The binder covers a mostly helical surface on small ribosomal subunit protein bS20 from a Rhodobiaceae bacterium. This surface combines exposed hydrophobic side chains with several glutamates, an arginine and a lysine.

Target sequence: MANLSSSRKMVRKITKRTEKNKSLRTNVRTYIRRFEEAVASGETNEAQLAFNIVQPKLMKLAQKGIVHKKNASRKISRLSKKLKSLN

The binder is an antibody Fv, numbered sequentially along each chain.

Starting design: VH: QVQLQQSGPRLVRPSQTLSLTCAISGDSITRKYVDWSWIRQSPSRGLEWLGRTYFYYSWKNKYAVSVESRITVNPDTSRNQFTLQLNSVTPEDTALYYCARGVLLGGFSHLLDYWGQGTLVTVSS VL: QSALTQPASVSGSPGQSITISCTGTSSDIGRYDAVHWYQQHPDKAPKVLLYEVNVRYSGVSSRFSGSKSGNTASLTISGLQAEDQADYHCQSVDTGGRTVFGGGTKLTVL

Predicted structure:
Amino acid sequence: MANLSSSRKMVRKITKRTEKNKSLRTNVRTYIRRFEEAVASGETNEAQLAFNIVQPKLMKLAQKGIVHKKNASRKISRLSKKLKSLN
Amino acid sequence: QVQLQQSGPRLVRPSQTLSLTCAISGDSITRKYVDWSWIRQSPSRGLEWLGRTYFYYSWKNKYAVSVESRITVNPDTSRNQFTLQLNSVTPEDTALYYCARGVLLGGFSHLLDYWGQGTLVTVSS
Amino acid sequence: QSALTQPASVSGSPGQSITISCTGTSSDIGRYDAVHWYQQHPDKAPKVLLYEVNVRYSGVSSRFSGSKSGNTASLTISGLQAEDQADYHCQSVDTGGRTVFGGGTKLTVL
């Protein structure tokens, strides 16, 4: 069994980091959902507003290692294609 | 293109109700994730958001704490417009009043992307 | 008494850079990225300049940029031009979901 004091400190640190990363992913997903809803409604201006928020947020998460860089790039590419299709 | 056209009286007596109307063209007042706000501007206080109305399953409102006991923002879906009613006005309510469209970008982020032309309302005897 | 604090005025010469601050609390600017900036020329309604701290609205020059650190958001205008002379307003949101504005900043181009 780990040292009681050291084990409790390590669990608190991991839990705090995990909850912060979950919050960051949830924030990005909120804007992605708003983008998808705007695309589905044919609202080009609103879709562009949301995309301009999503793109840098996804890149930041990838830079922090919270999402894989390749997956962030593919997601951005798919969203960009959906935005172009409104035109 | 979204346009907001304001109307209403420009002079109101103290203790009366200030009433303004904002007519919407190029958008629907019930559009999802869009809200409809009133904002006022004075030299002493700058821009002051007063309240919003929006449709999400039912009509909902949010008002600034400073005016919440006196304000009502009412939608009118049949005319595609919304109104401001501010009760018991005093000269301190003298201001340039704007209506605006808000777009909910996520969380609590309301971007005021289209504004009416403004109506200068004077509260005086 | 605005919920957010902006300097009442700022001045600069053509070609210079200037920065306009917008200070709130940990319950608004320090908590949310819902920070928007509006430009207002005389006798006109405000128009969107930046949203979500640093995203430029369509048609806005790259001379306009935004940032946030702690409870303070900043609007920077580089390569100052005569037409930049206007009032600038910051907006945020509080924990109750209410919109709040700064007191506004009058920019004078000398």

All structures and changes in binding described here are predictions, not measurements. Each step makes one edit to the template, the best design so far.

## Step 1: Light-chain Y51M

Light-chain Y51M is predicted to weaken binding greatly. In the template, this framework tyrosine lies against target L49 and I53 and hydrogen-bonds to target N52 and the backbone of L49. The variant cannot be placed reliably, but methionine has neither the ring nor the hydroxyl, so hydrophobicity alone seems insufficient.

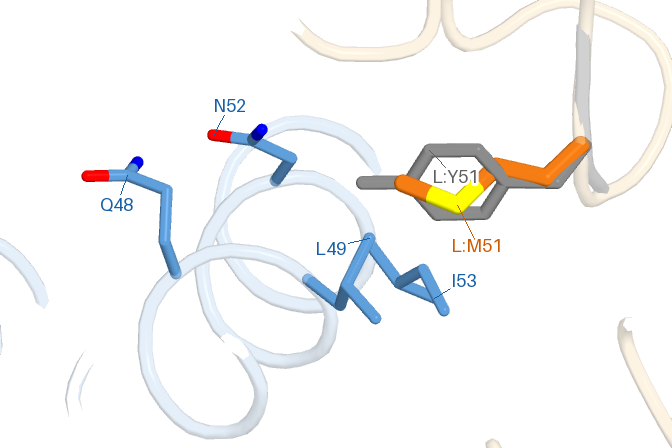
Light-chain Y51M is overlaid on the template's pose, with the old side chain gray, the new one orange, and target Q48, L49, N52 and I53 blue. Here and below, any dashes link polar atoms that lie close in one sampled model; the discussion ignores those that don't recur across predictions.

## Step 2: Light-chain Y51N

Light-chain Y51N ranks far lower than the template. Its binding geometry is uncertain. Asparagine can form hydrogen bonds, but it is probably too short to reach the tyrosine's partners and too polar to cover target L49 and I53.

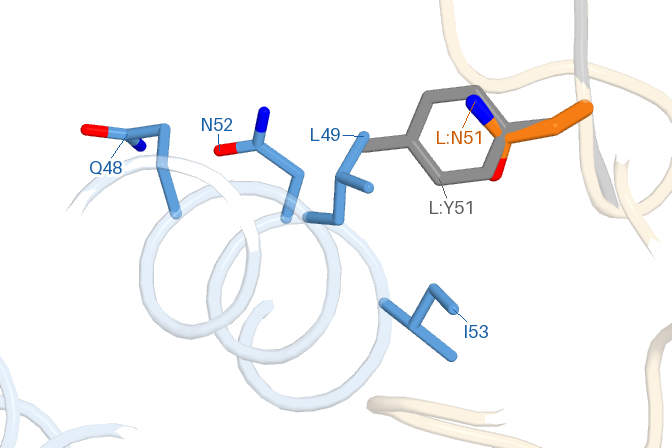
Light-chain Y51N is overlaid on the template's pose beside target L49, N52 and I53.

## Step 3: Heavy-chain G106M

With heavy-chain G106M, predicted binding is reduced. This CDR-H3 glycine only grazes target T30 and Y31, and the methionine's contacts are unresolved. Glycine fits tight spaces and allows unusual backbone angles, either of which may matter here.

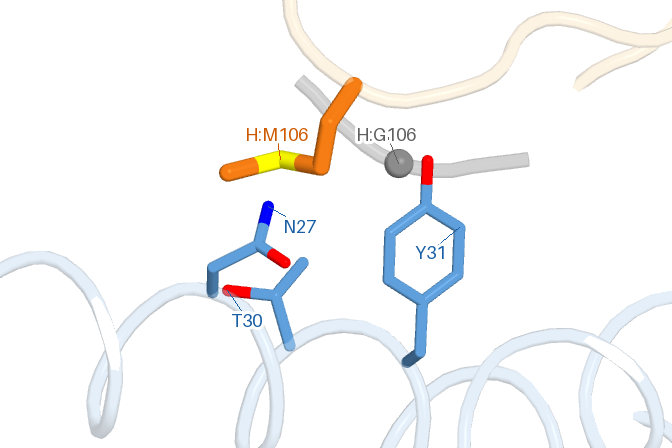
Heavy-chain G106M is shown with target N27, T30 and Y31.

## Step 4: Heavy-chain G106L

The heavy-chain G106L variant is expected to be a weaker binder. Leucine could in principle extend glycine's slight contact with target Y31, but no dependable structure supports this. Its bulk may instead crowd the loop.

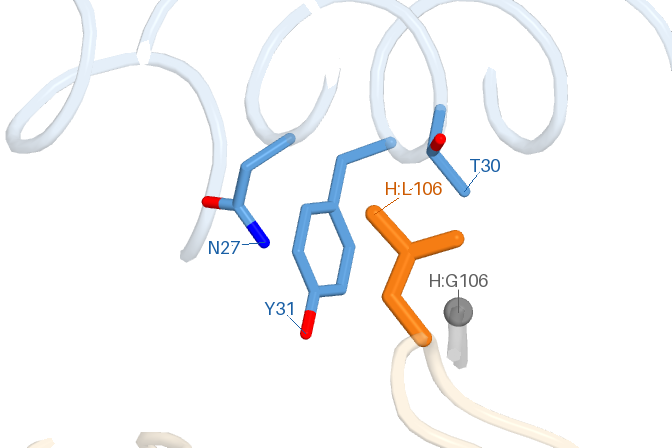
Heavy-chain G106L is overlaid on the template's pose near target N27, T30 and Y31.

## Step 5: Heavy-chain G106R

Heavy-chain G106R ranks lower. The variant has no clear placement to compare with glycine's approach to target T30 and Y31. Since charged and hydrophobic replacements both fall behind, size or backbone freedom is a likelier cause than polarity.

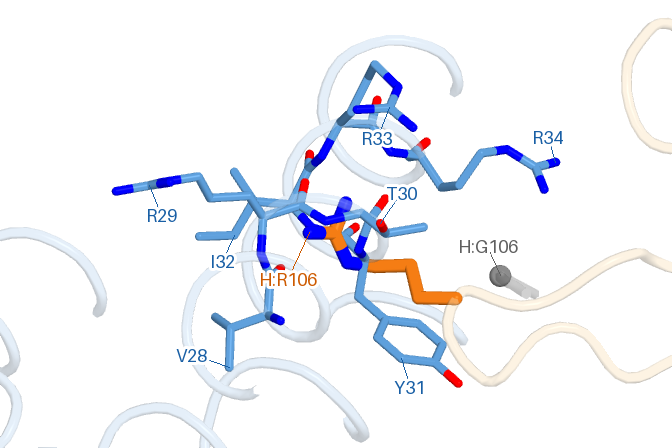
Heavy-chain G106R is shown with the target stretch from V28 to R34.

## Step 6: Heavy-chain R31Y

Heavy-chain R31Y is predicted to weaken binding. The CDR-H1 arginine rests against target E43 and forms salt bridges with both E43 and E46. Where the tyrosine would sit is unclear, but a neutral ring cannot replace that charge pairing, which plausibly explains the loss.

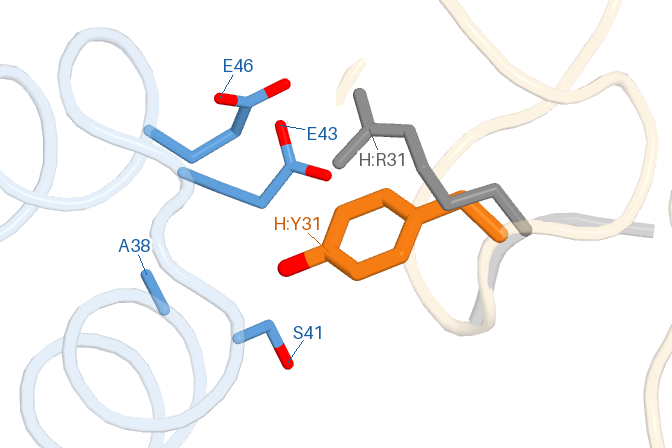
Heavy-chain R31Y is shown with target A38, S41, E43 and E46.

## Step 7: Light-chain Y51I

Predicted binding is sharply reduced by light-chain Y51I. Isoleucine might seem a match for target L49 and I53, yet it yields no trustworthy complex. Taken with methionine and asparagine, it suggests that this site needs tyrosine's combination of a broad ring and a hydrogen-bonding tip.

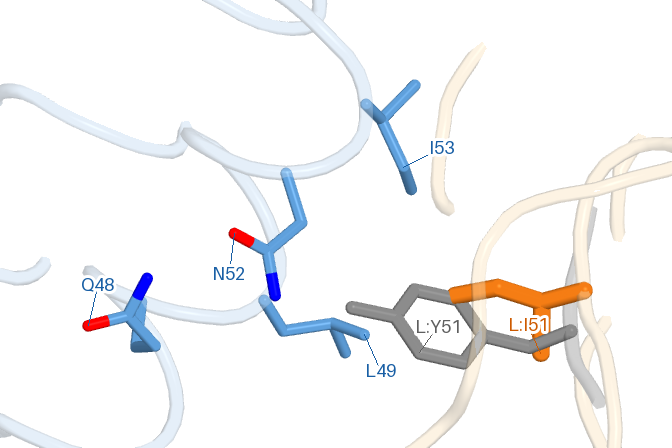
Light-chain Y51I is shown with target Q48, L49, N52 and I53.

## Step 8: Heavy-chain L105V

Heavy-chain L105V ranks lower than the template. From CDR-H3, the leucine meets target L49 and I53, the same hydrophobic pair that light-chain Y51 covers. Valine's contacts are uncertain, but with one carbon fewer it may fall short of them.

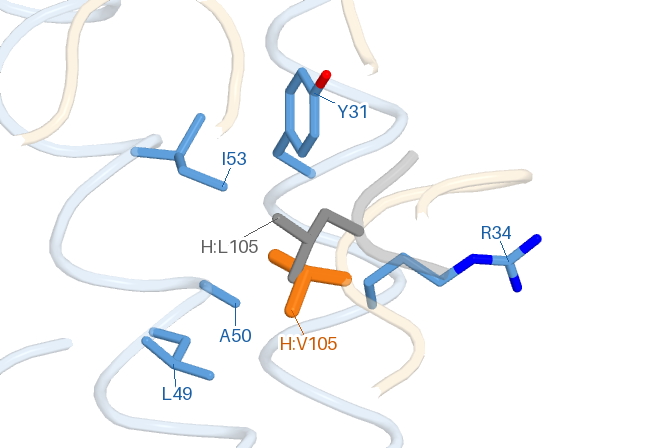
Heavy-chain L105V is shown with target Y31, R34, L49 and I53.

## Step 9: Heavy-chain Y33R

Heavy-chain Y33R is expected to give a weaker binder. This CDR-H1 tyrosine leans on target R34 and E37 and hydrogen-bonds to the glutamate. Arginine could pair with E37, but it also brings positive charge near target R34. Without a reliable structure, that repulsion is only a possible explanation.

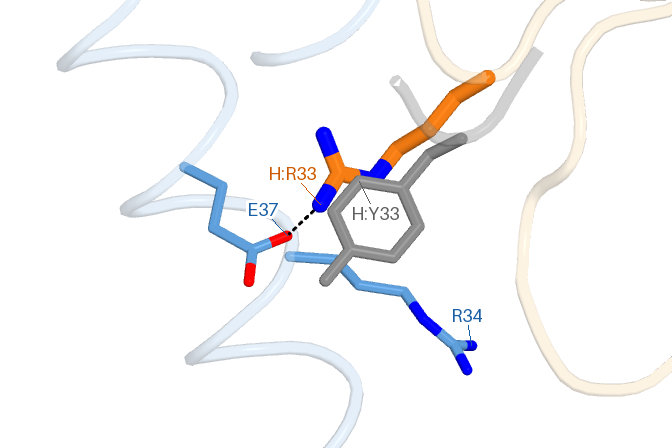
Heavy-chain Y33R is shown with target R34 and E37.

## Step 10: Heavy-chain Y33P

Heavy-chain Y33P ranks far lower. Proline cannot donate the hydrogen bond that tyrosine gives target E37, and it constrains the backbone. It may distort CDR-H1, though the modelled complex is too uncertain to show this.

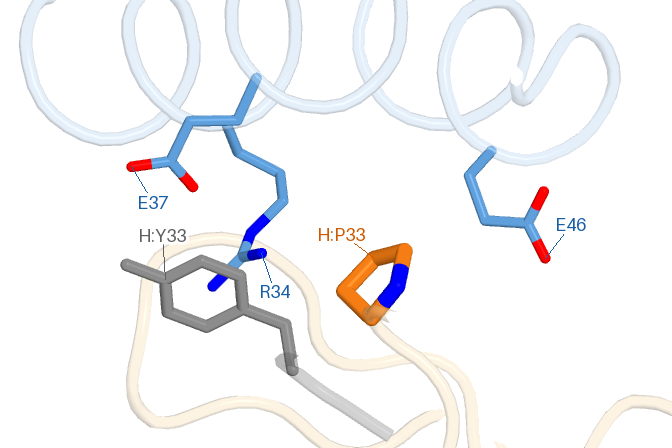
Heavy-chain Y33P is shown with target R34, E37 and E46.

## Step 11: Heavy-chain L105I

With heavy-chain L105I, predicted binding is reduced. Isoleucine matches leucine in size but branches closer to the backbone. Its placement is unresolved, although the similar result with valine suggests that early branching fits poorly against target L49 and I53.

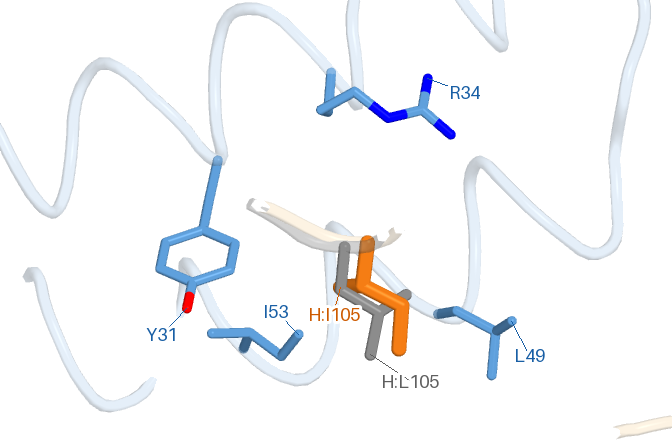
Heavy-chain L105I is shown with target Y31, R34, L49 and I53.

## Step 12: Light-chain E52D

Light-chain E52D is predicted to weaken binding. The CDR-L2 glutamate hydrogen-bonds to target Y31 and lies along Y31 and I53. Aspartate keeps the charge but is shorter, so lost reach is a reasonable inference, even though its contacts cannot be assigned. The starting design is still the template.

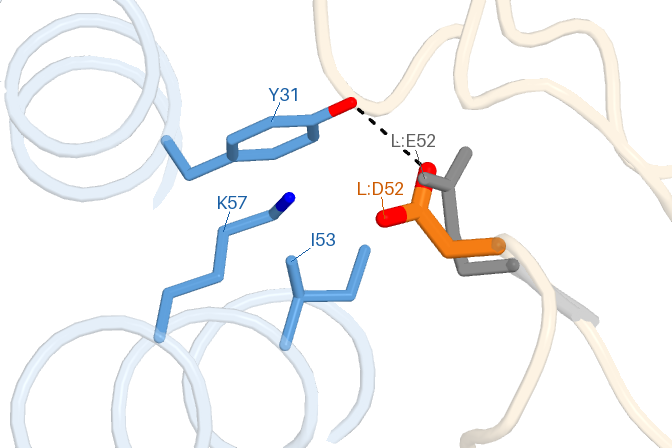
Light-chain E52D is shown with target Y31, I53 and K57.

## Step 13: Heavy-chain V34K

With heavy-chain V34K, predicted binding is improved. The CDR-H1 valine makes no consistent contact with the target, whereas lysine reaches target E46, lies against it and forms a salt bridge.

Elsewhere, heavy-chain R31 loses its close packing with target E43, and light-chain Y51 loses its hydrogen bond to target N52. The new charge pair appears to outweigh both losses. This variant becomes the template.

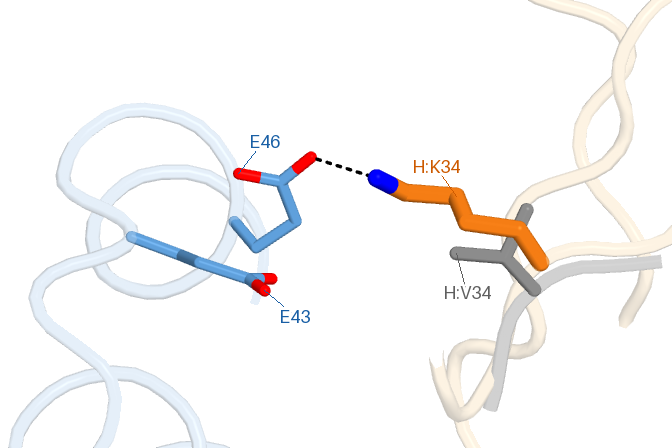
Heavy-chain V34K is shown with target E43 and E46.

## Step 14: Heavy-chain Y33N

Heavy-chain Y33N ranks higher than the new template. Like tyrosine, asparagine touches target R34 and hydrogen-bonds to E37, but it gives up the ring's packing against that glutamate. Heavy-chain K32 now settles against target E37, and heavy-chain R31 regains its packing with target E43.

There are apparent costs: heavy-chain D27 comes near the similarly negative target E46, and a backbone hydrogen bond between heavy-chain L104 and target R34 disappears. On balance, the smaller residue may let the basic loop fit the acidic surface more closely. The edit joins heavy-chain V34K in the template.

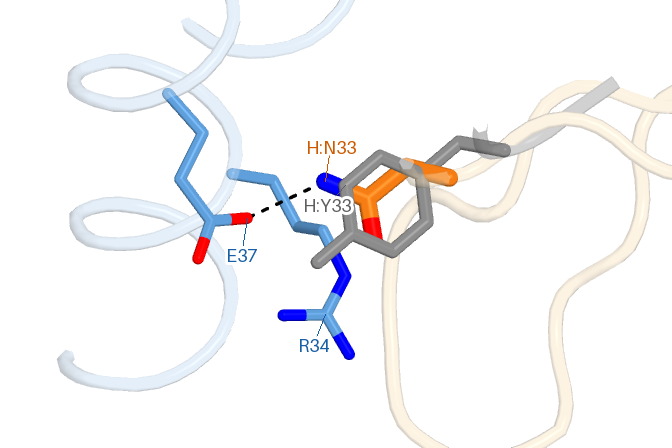
Heavy-chain Y33N is shown with target R34 and E37.

## Step 15: Light-chain D33S

The light-chain D33S variant is expected to be a much weaker binder. The CDR-L1 aspartate forms a salt bridge with target K57, while serine only brushes K57 and Y31. A small polar group apparently cannot stand in for the negative charge.

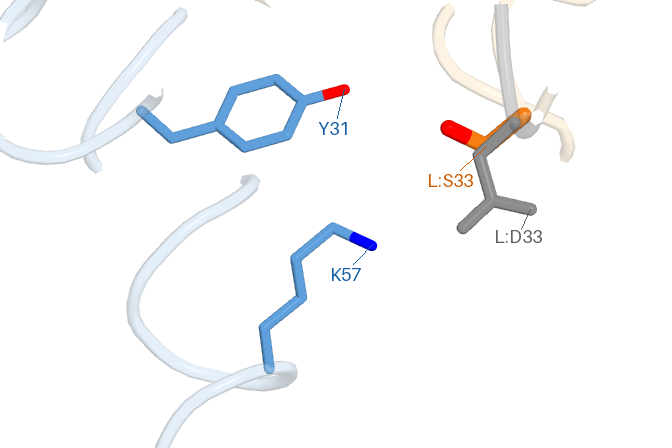
Light-chain D33S is shown with target Y31 and K57.

## Step 16: Light-chain D33L

Light-chain D33L ranks far lower. Leucine trades the salt bridge for a glancing contact with target K57. Across the interface, heavy-chain L105 loses its packing with target Y31, and heavy-chain L104 exchanges packing against target R34 for a backbone hydrogen bond. The missing charge, common to serine and leucine, is the simplest explanation.

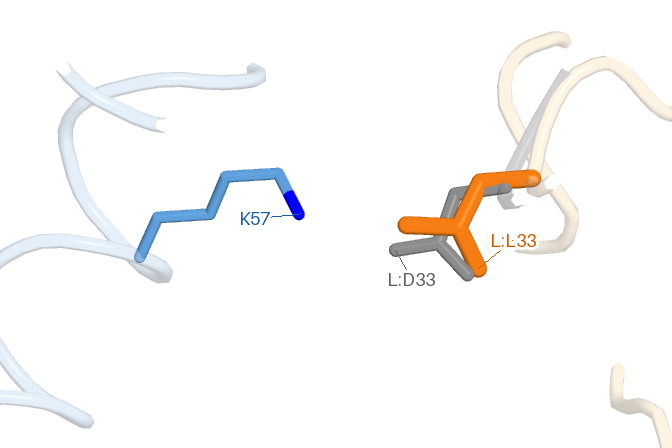
Light-chain D33L is shown with target K57.

## Step 17: Heavy-chain K34I

Heavy-chain K34I is predicted to weaken binding greatly. In the current template, the lysine forms salt bridges with both target E43 and E46, whereas isoleucine scarcely reaches E46. Heavy-chain R31 picks up a salt bridge to that glutamate, evidently without compensating. As with the original valine, a hydrophobic side chain seems to offer this acidic patch little.

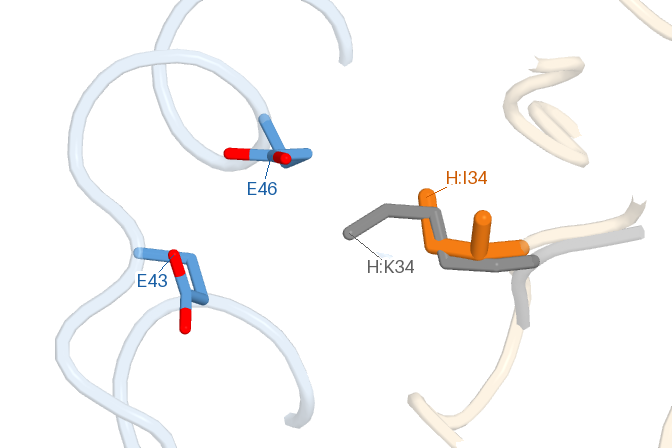
Heavy-chain K34I is shown with target E43 and E46.

## Step 18: Heavy-chain R101Y

Predicted binding is greatly reduced by heavy-chain R101Y. The CDR-H3 arginine's salt bridge to target E46 becomes a hydrogen bond from tyrosine. Heavy-chain D113 gains a hydrogen bond to target N45, but heavy-chain K32 and L105 lose their packing with target E37 and Y31, respectively. Neutral hydrogen bonding appears to be a poor substitute for positive charge here.

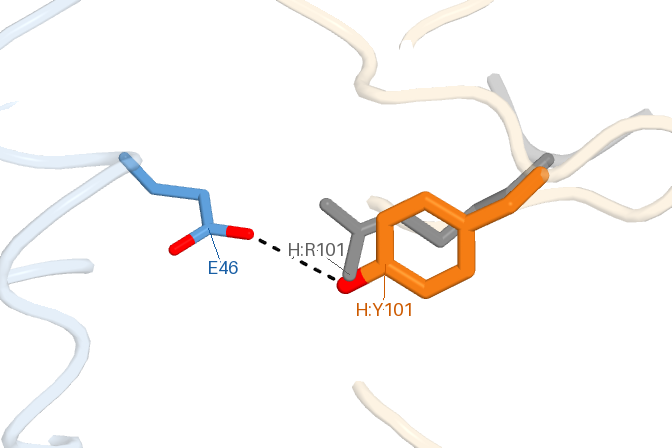
Heavy-chain R101Y is shown with target E46.

## The resulting design

The best design is the template from step 14, carrying heavy-chain V34K and Y33N. It ranks far higher than the start, and its interface is predicted with moderate confidence.

Final sequence: VH: QVQLQQSGPRLVRPSQTLSLTCAISGDSITRKNKDWSWIRQSPSRGLEWLGRTYFYYSWKNKYAVSVESRITVNPDTSRNQFTLQLNSVTPEDTALYYCARGVLLGGFSHLLDYWGQGTLVTVSS VL: QSALTQPASVSGSPGQSITISCTGTSSDIGRYDAVHWYQQHPDKAPKVLLYEVNVRYSGVSSRFSGSKSGNTASLTISGLQAEDQADYHCQSVDTGGRTVFGGGTKLTVL

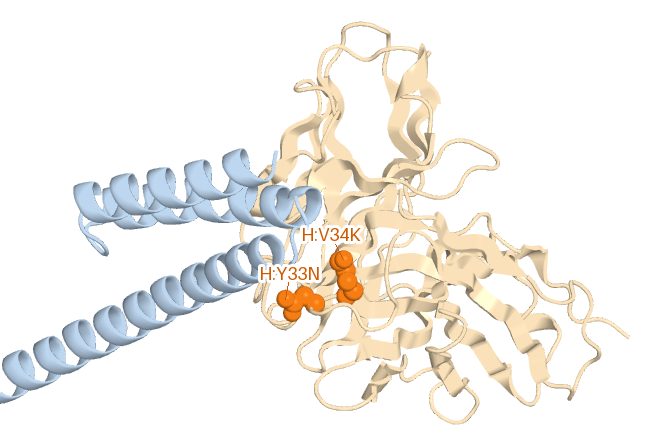
The final complex is shown with the target pale blue, the binder pale orange and the side chains that differ from the start as orange spheres.

## What this target wants from a binder

The predictions favor matched charges in two places. Target E43 and E46 suit long, basic side chains at heavy-chain 31, 34 and 101, while target K57 suits aspartate at light-chain 33. Every neutral alternative tried at these positions ranks lower.

Over target Y31, L49 and I53, shape and reach appear decisive. The preferred residues are tyrosine at light-chain 51, glutamate at light-chain 52 and leucine at heavy-chain 105. Even close relatives, such as aspartate for that glutamate or isoleucine for that leucine, reduce predicted binding.

Beside target R34 and E37, the predictions favor a compact, neutral hydrogen-bond donor, asparagine, at heavy-chain 33. They argue against arginine or proline there, and against bulky replacements for the glycine at heavy-chain 106.